Biochemist: The target is FK506-binding protein 1: MSEELPQIEIVQEGDNTTFAKPGDTVTIHYDGKLTNGKEFDSSRKRGKPFTCTVGVGQVIKGWDISLTNNYGKGGANLPKISKGTKAILTIPPNLAYGPRGIPPIIGPNETLVFEVELLGVNGQ

The starting nanobody, numbered sequentially, is: DVQLVESGGGLVQPGGSLRLSCAASGRTFSIGDMGWFRQAPGKEREFIGAIIWGSGLAYYALSEYGRFTISRDNSKNTLYLQMNSLRPEDTAVYYCAATEHLLPDDPKTFAYWGQGTLVTVSS

Structural biologist: All structures and binding effects here are computed predictions, not measurements.

Biochemist: Is the binder likely to gain or lose affinity with tryptophan in place of Leu102?

Structural biologist: Likely to lose it. Leu102, in the binder's CDR3 loop, rests against target Tyr30, Phe50 and Trp63. Tryptophan may fit this aromatic pocket awkwardly from the present loop, but the variant cannot be placed reliably.

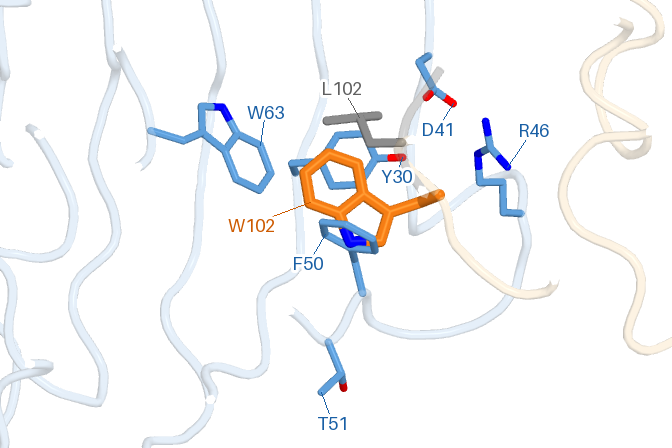
Tryptophan (orange) in place of Leu102 (gray), overlaid on the earlier pose, with target Tyr30, Phe50 and Trp63 in blue. In every panel, a dashed line is a polar contact in that particular model; the text counts only contacts that most of the models share.

Biochemist: How would you characterise leucine in place of Tyr59 with tyrosine in place of Leu103?

Structural biologist: Unfavourable: predicted binding suffers. Tyr59 in CDR2 and Leu103 in CDR3 both meet target Ile102 and Ile105. Either mutation could disturb this hydrophobic fit, though the new contacts are uncertain.

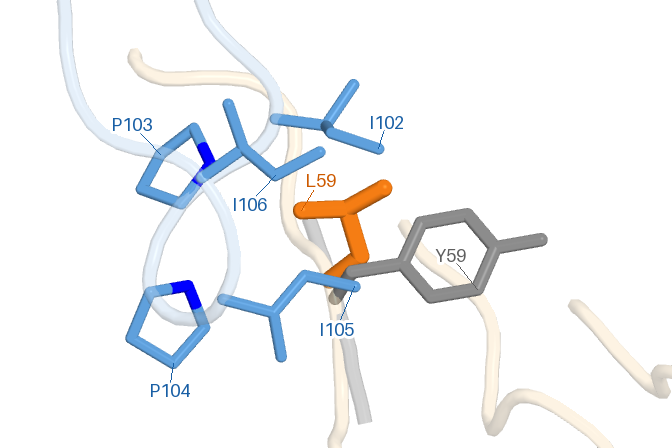
Leucine in place of Tyr59, overlaid on the earlier pose near target Ile102 and Ile105.

Biochemist: Do threonine in place of Asp33, aspartate in place of Leu57 and glycine in place of Glu100 weaken or strengthen the association?

Structural biologist: They are predicted to weaken it, leaving no dependable pose. Threonine cannot keep the salt bridge from Asp33, in CDR1, to target Arg46. Leu57 and Glu100 only graze the target, but their mutations may contribute.

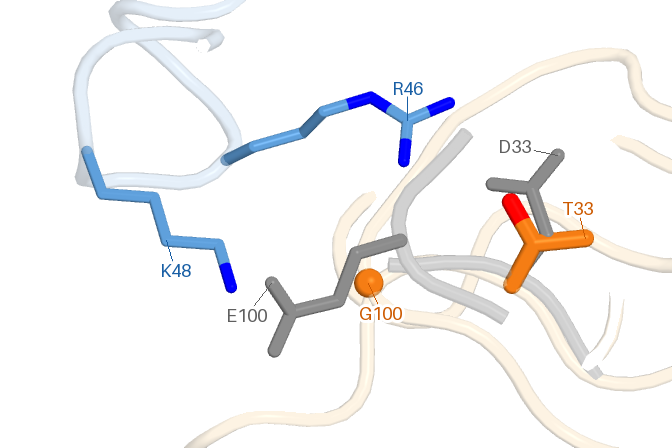
Glycine in place of Glu100 and threonine in place of Asp33, overlaid near target Arg46 and Lys48.

Biochemist: A colleague wonders whether asparagine in place of Asp33 binds more poorly or more strongly. Your opinion?

Structural biologist: More poorly, by prediction. The new geometry is uncertain, but asparagine keeps aspartate's size without its charge, suggesting that the attraction to target Arg46 matters.

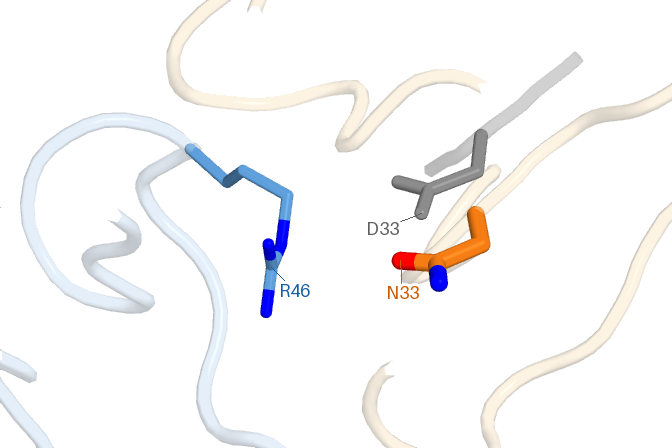
Asparagine in place of Asp33, with target Arg46.

Biochemist: Is binding tighter or looser with arginine in place of Ile52 and glutamate in place of Asp105?

Structural biologist: Looser, as modelled. Ile52 in CDR2 lies against target Asp41 and Arg46, while Asp105 in CDR3 brushes target Arg100. The new arginine might crowd or repel target Arg46, but the pose is unreliable and neither mutation is isolated.

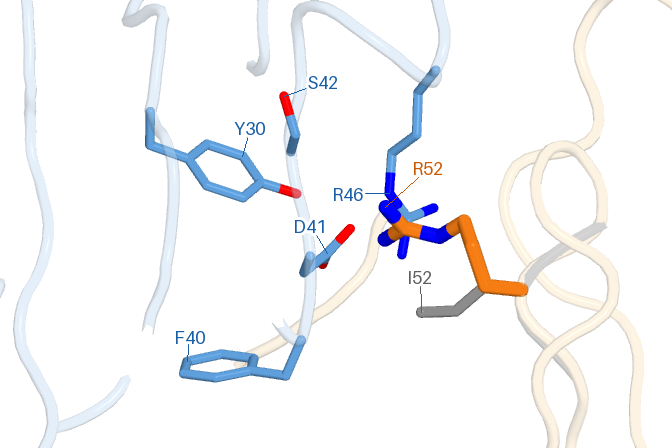
Arginine in place of Ile52, overlaid near target Asp41 and Arg46.

Biochemist: Is alanine in place of Ile31 predicted to improve on the best design so far?

Structural biologist: Yes, and it carries forward. Ile31 in CDR1 has no consistent contact, whereas alanine nestles against target Arg46 and Lys48. Its backbone hydrogen-bonds to that arginine, replacing a bond from binder Gly32. The smaller side chain probably lets the loop settle closer.

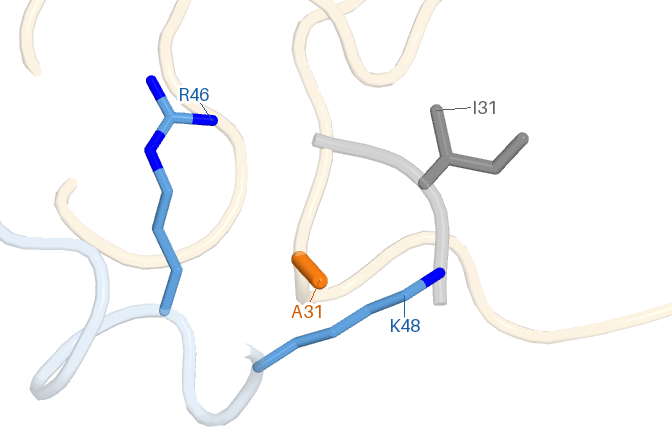
Alanine in place of Ile31 near target Arg46 and Lys48, with the old binder overlaid on the new pose.

Biochemist: Are serine in place of Leu57 and tryptophan in place of Leu102 likely to gain or lose affinity?

Structural biologist: Likely to lose a great deal against the Ala31 design. Leu57 in CDR2 skims target Phe40 and Ile105, and Leu102 occupies the aromatic pocket. Where their replacements sit is unclear.

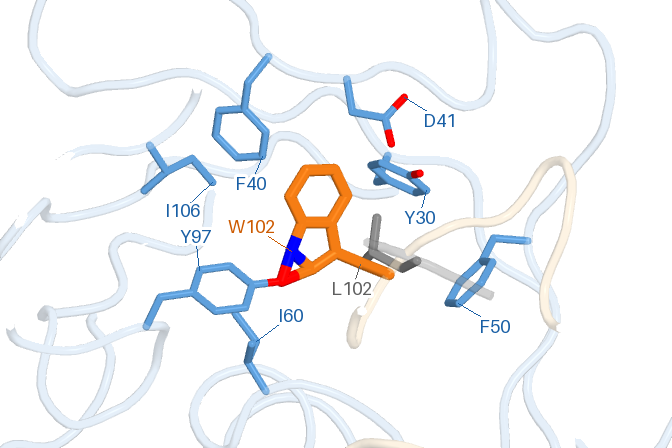
Tryptophan in place of Leu102, with target Tyr30, Phe50 and Ile60.

Biochemist: What is the effect of tryptophan in place of Leu102 alone, now that Ala31 is present?

Structural biologist: Unfavourable: computed binding suffers. Tryptophan keeps leucine's partners and also reaches target Val59 and Phe114, but binder Ile52 loses its contact with target Arg46. Filling the pocket may come at the expense of the fit nearby.

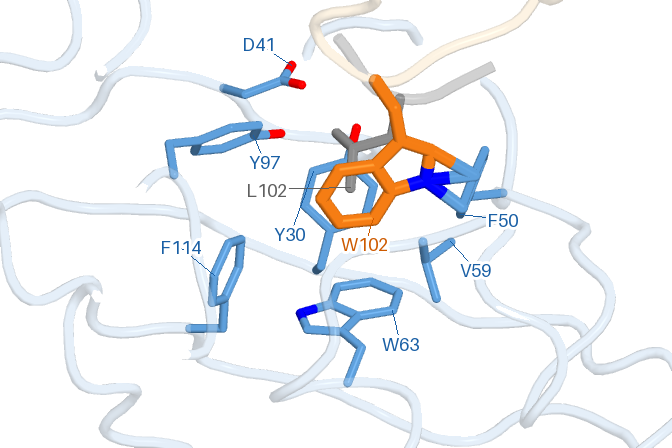
Tryptophan in place of Leu102, with target Val59, Trp63 and Phe114.

Biochemist: Do proline in place of Ala58 and arginine in place of Glu100 weaken or strengthen the association?

Structural biologist: They greatly weaken it in the prediction, with no trustworthy pose. In the Ala31 design, Glu100 in CDR3 forms a salt bridge with target Lys48, which arginine could repel. Ala58 hardly meets the target, but proline might distort CDR2.

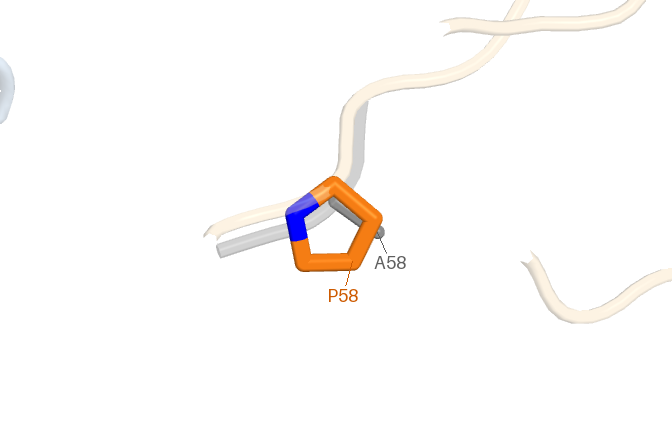
Proline in place of Ala58, with no target residue near enough to show.

Biochemist: My colleague asks about glutamine in place of Gly32, asparagine in place of Leu57 and valine in place of Tyr59. Poorer binding or stronger?

Structural biologist: Far poorer, as predicted. Gly32 and Leu57 make only glancing contact, while Tyr59 covers target Ile102 and Ile105. Valine may be too short for that, though the pose is uncertain and any of these mutations could contribute.

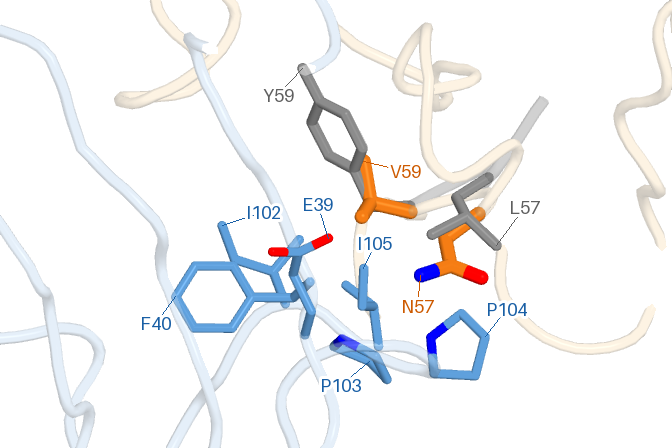
Valine in place of Tyr59 and asparagine in place of Leu57, with target Phe40, Ile102 and Ile105.

Biochemist: Is binding tighter or looser with isoleucine in place of Ala31 and alanine in place of Gly32?

Structural biologist: Much looser, as modelled, and the new contacts are unresolved. This undoes the helpful mutation beside target Arg46 and Lys48, and losing glycine may also restrict CDR1.

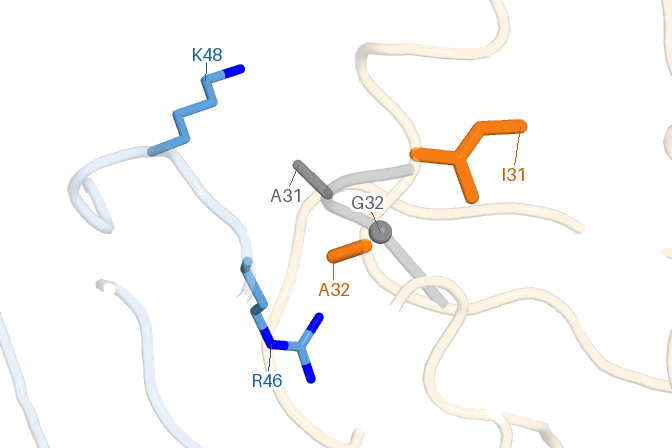
Isoleucine in place of Ala31 and alanine in place of Gly32, overlaid near target Arg46 and Lys48.

Biochemist: Would tyrosine in place of Ile52 improve on the best design so far?

Structural biologist: No, it is a large predicted step backward. Ile52 leans on target Arg46. Tyrosine cannot be placed with confidence, but together with the arginine round, this suggests limited room.

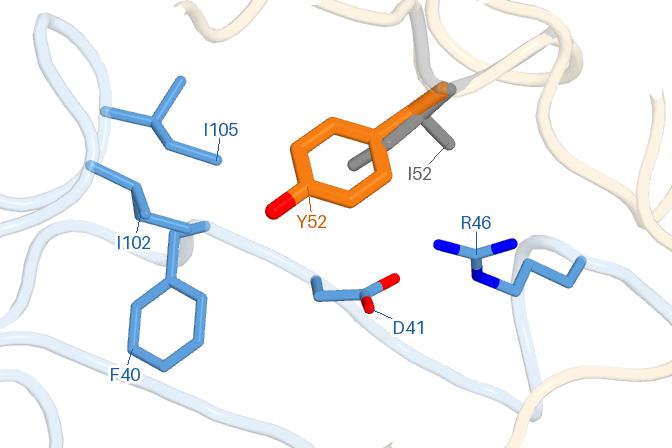
Tyrosine in place of Ile52, overlaid near target Phe40, Asp41 and Arg46.

Biochemist: Should affinity rise or fall with isoleucine in place of Ala31 and valine in place of Leu102?

Structural biologist: It is expected to fall sharply. Ala31's hold on target Arg46 is probably lost, and valine may reach less deeply into the aromatic pocket. No reliable pose supports either explanation over the other.

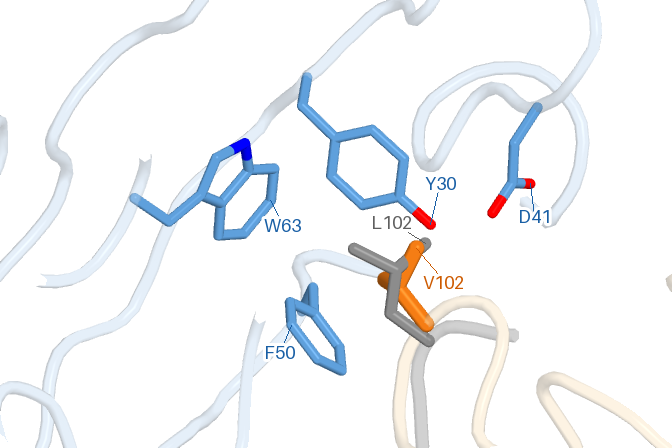
Valine in place of Leu102, with target Tyr30, Phe50 and Trp63.

Biochemist: How would you characterise serine in place of Gly54, serine in place of Leu57 and tryptophan in place of Leu102?

Structural biologist: Very unfavourable for predicted binding. Gly54 in CDR2 has no stable target contact, and serine there fails to rescue the other two mutations. The binder's placement remains uncertain.

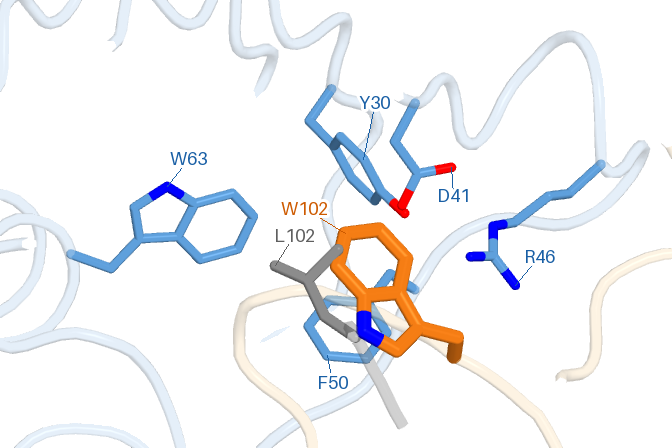
Tryptophan in place of Leu102, overlaid near target Tyr30, Phe50 and Trp63.

Biochemist: Do serine in place of Leu57, tryptophan in place of Leu102 and serine in place of Pro104 weaken or strengthen the association?

Structural biologist: They are predicted to strengthen it greatly, and all three carry forward. Trp102 keeps target Tyr30, Phe50 and Trp63 and adds Ile60 and Phe114, while binder Ser57 just brushes target Ile105.

Only Ser104 separates this from the much poorer Ser57 and Trp102 pair. Neither proline nor serine there contacts the target steadily, so their contacts do not explain the difference. Perhaps removing proline's ring frees CDR3 to seat the tryptophan.

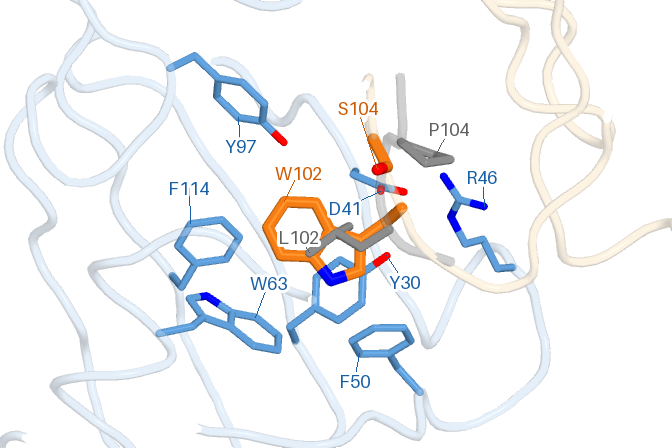
Tryptophan in place of Leu102 and serine in place of Pro104, with target Tyr30, Phe50, Trp63 and Phe114.

Biochemist: What should I tell my colleague about phenylalanine in place of Ser57: poorer binding or stronger?

Structural biologist: Poorer than the best design so far, by prediction, so serine stays. Both residues merely graze target Ile105, leaving the loss unexplained.

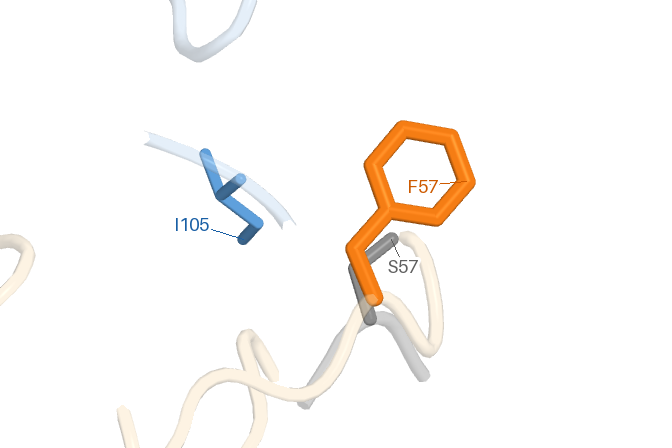
Phenylalanine in place of Ser57, with target Ile105.

Biochemist: Is binding tighter or looser with asparagine in place of Gly32 and phenylalanine in place of His101?

Structural biologist: Tighter, as modelled, and both are kept. Phe101 in CDR3 retains histidine's contacts with target Phe50 and Gln58 and adds Cys52. The hydrogen bond to target Gln58's backbone goes, as does binder Leu103's contact with target Ile102. Better hydrophobic packing may outweigh those losses. Asn32, like glycine, only skims target Arg46, but its share cannot be separated.

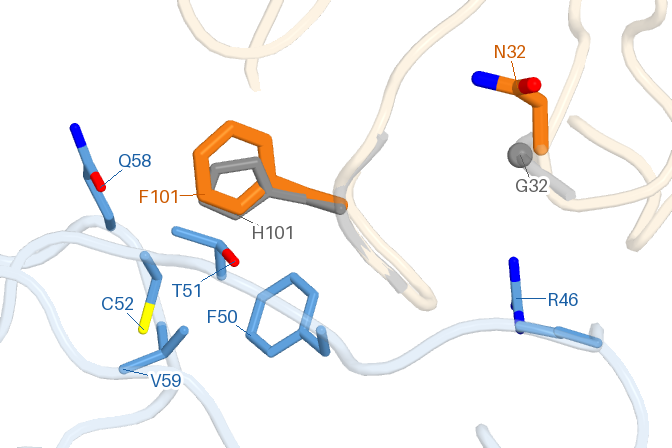
Phenylalanine in place of His101 and asparagine in place of Gly32, with target Arg46, Phe50, Cys52 and Gln58.

Biochemist: Which design is best overall?

Structural biologist: The one with Ala31, Asn32, Ser57, Phe101, Trp102 and Ser104, predicted to bind far better than the start: DVQLVESGGGLVQPGGSLRLSCAASGRTFSANDMGWFRQAPGKEREFIGAIIWGSGSAYYALSEYGRFTISRDNSKNTLYLQMNSLRPEDTAVYYCAATEFWLSDDPKTFAYWGQGTLVTVSS

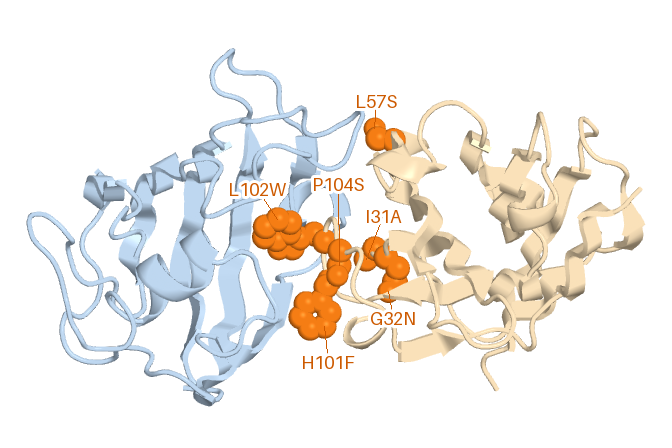
The final complex, with the target pale blue, the binder pale orange and side chains that differ from the start as orange spheres.

Biochemist: What does this target want from a binder?

Structural biologist: The predictions favour hydrophobic side chains in CDR3: Phe101 against target Phe50 and Cys52, Trp102 in the aromatic pocket, and Leu103 against target Phe40 and Ile105. Among these variants, tryptophan helps only when Ser104 accompanies it.

They also favour a small Ala31 and acidic Asp33 and Glu100 facing target Arg46 and Lys48. The binder's aromatic Tyr59, Tyr60 and Tyr65 cover the target loop from Ile102 to Ile105, with a backbone hydrogen bond from Tyr60 to target Pro103.

They argue against neutralising Asp33, or putting isoleucine at binder position 31, tyrosine at 52 or phenylalanine at 57. Shrinking Tyr59 and reversing Glu100's charge also look risky, though those appear only alongside other mutations.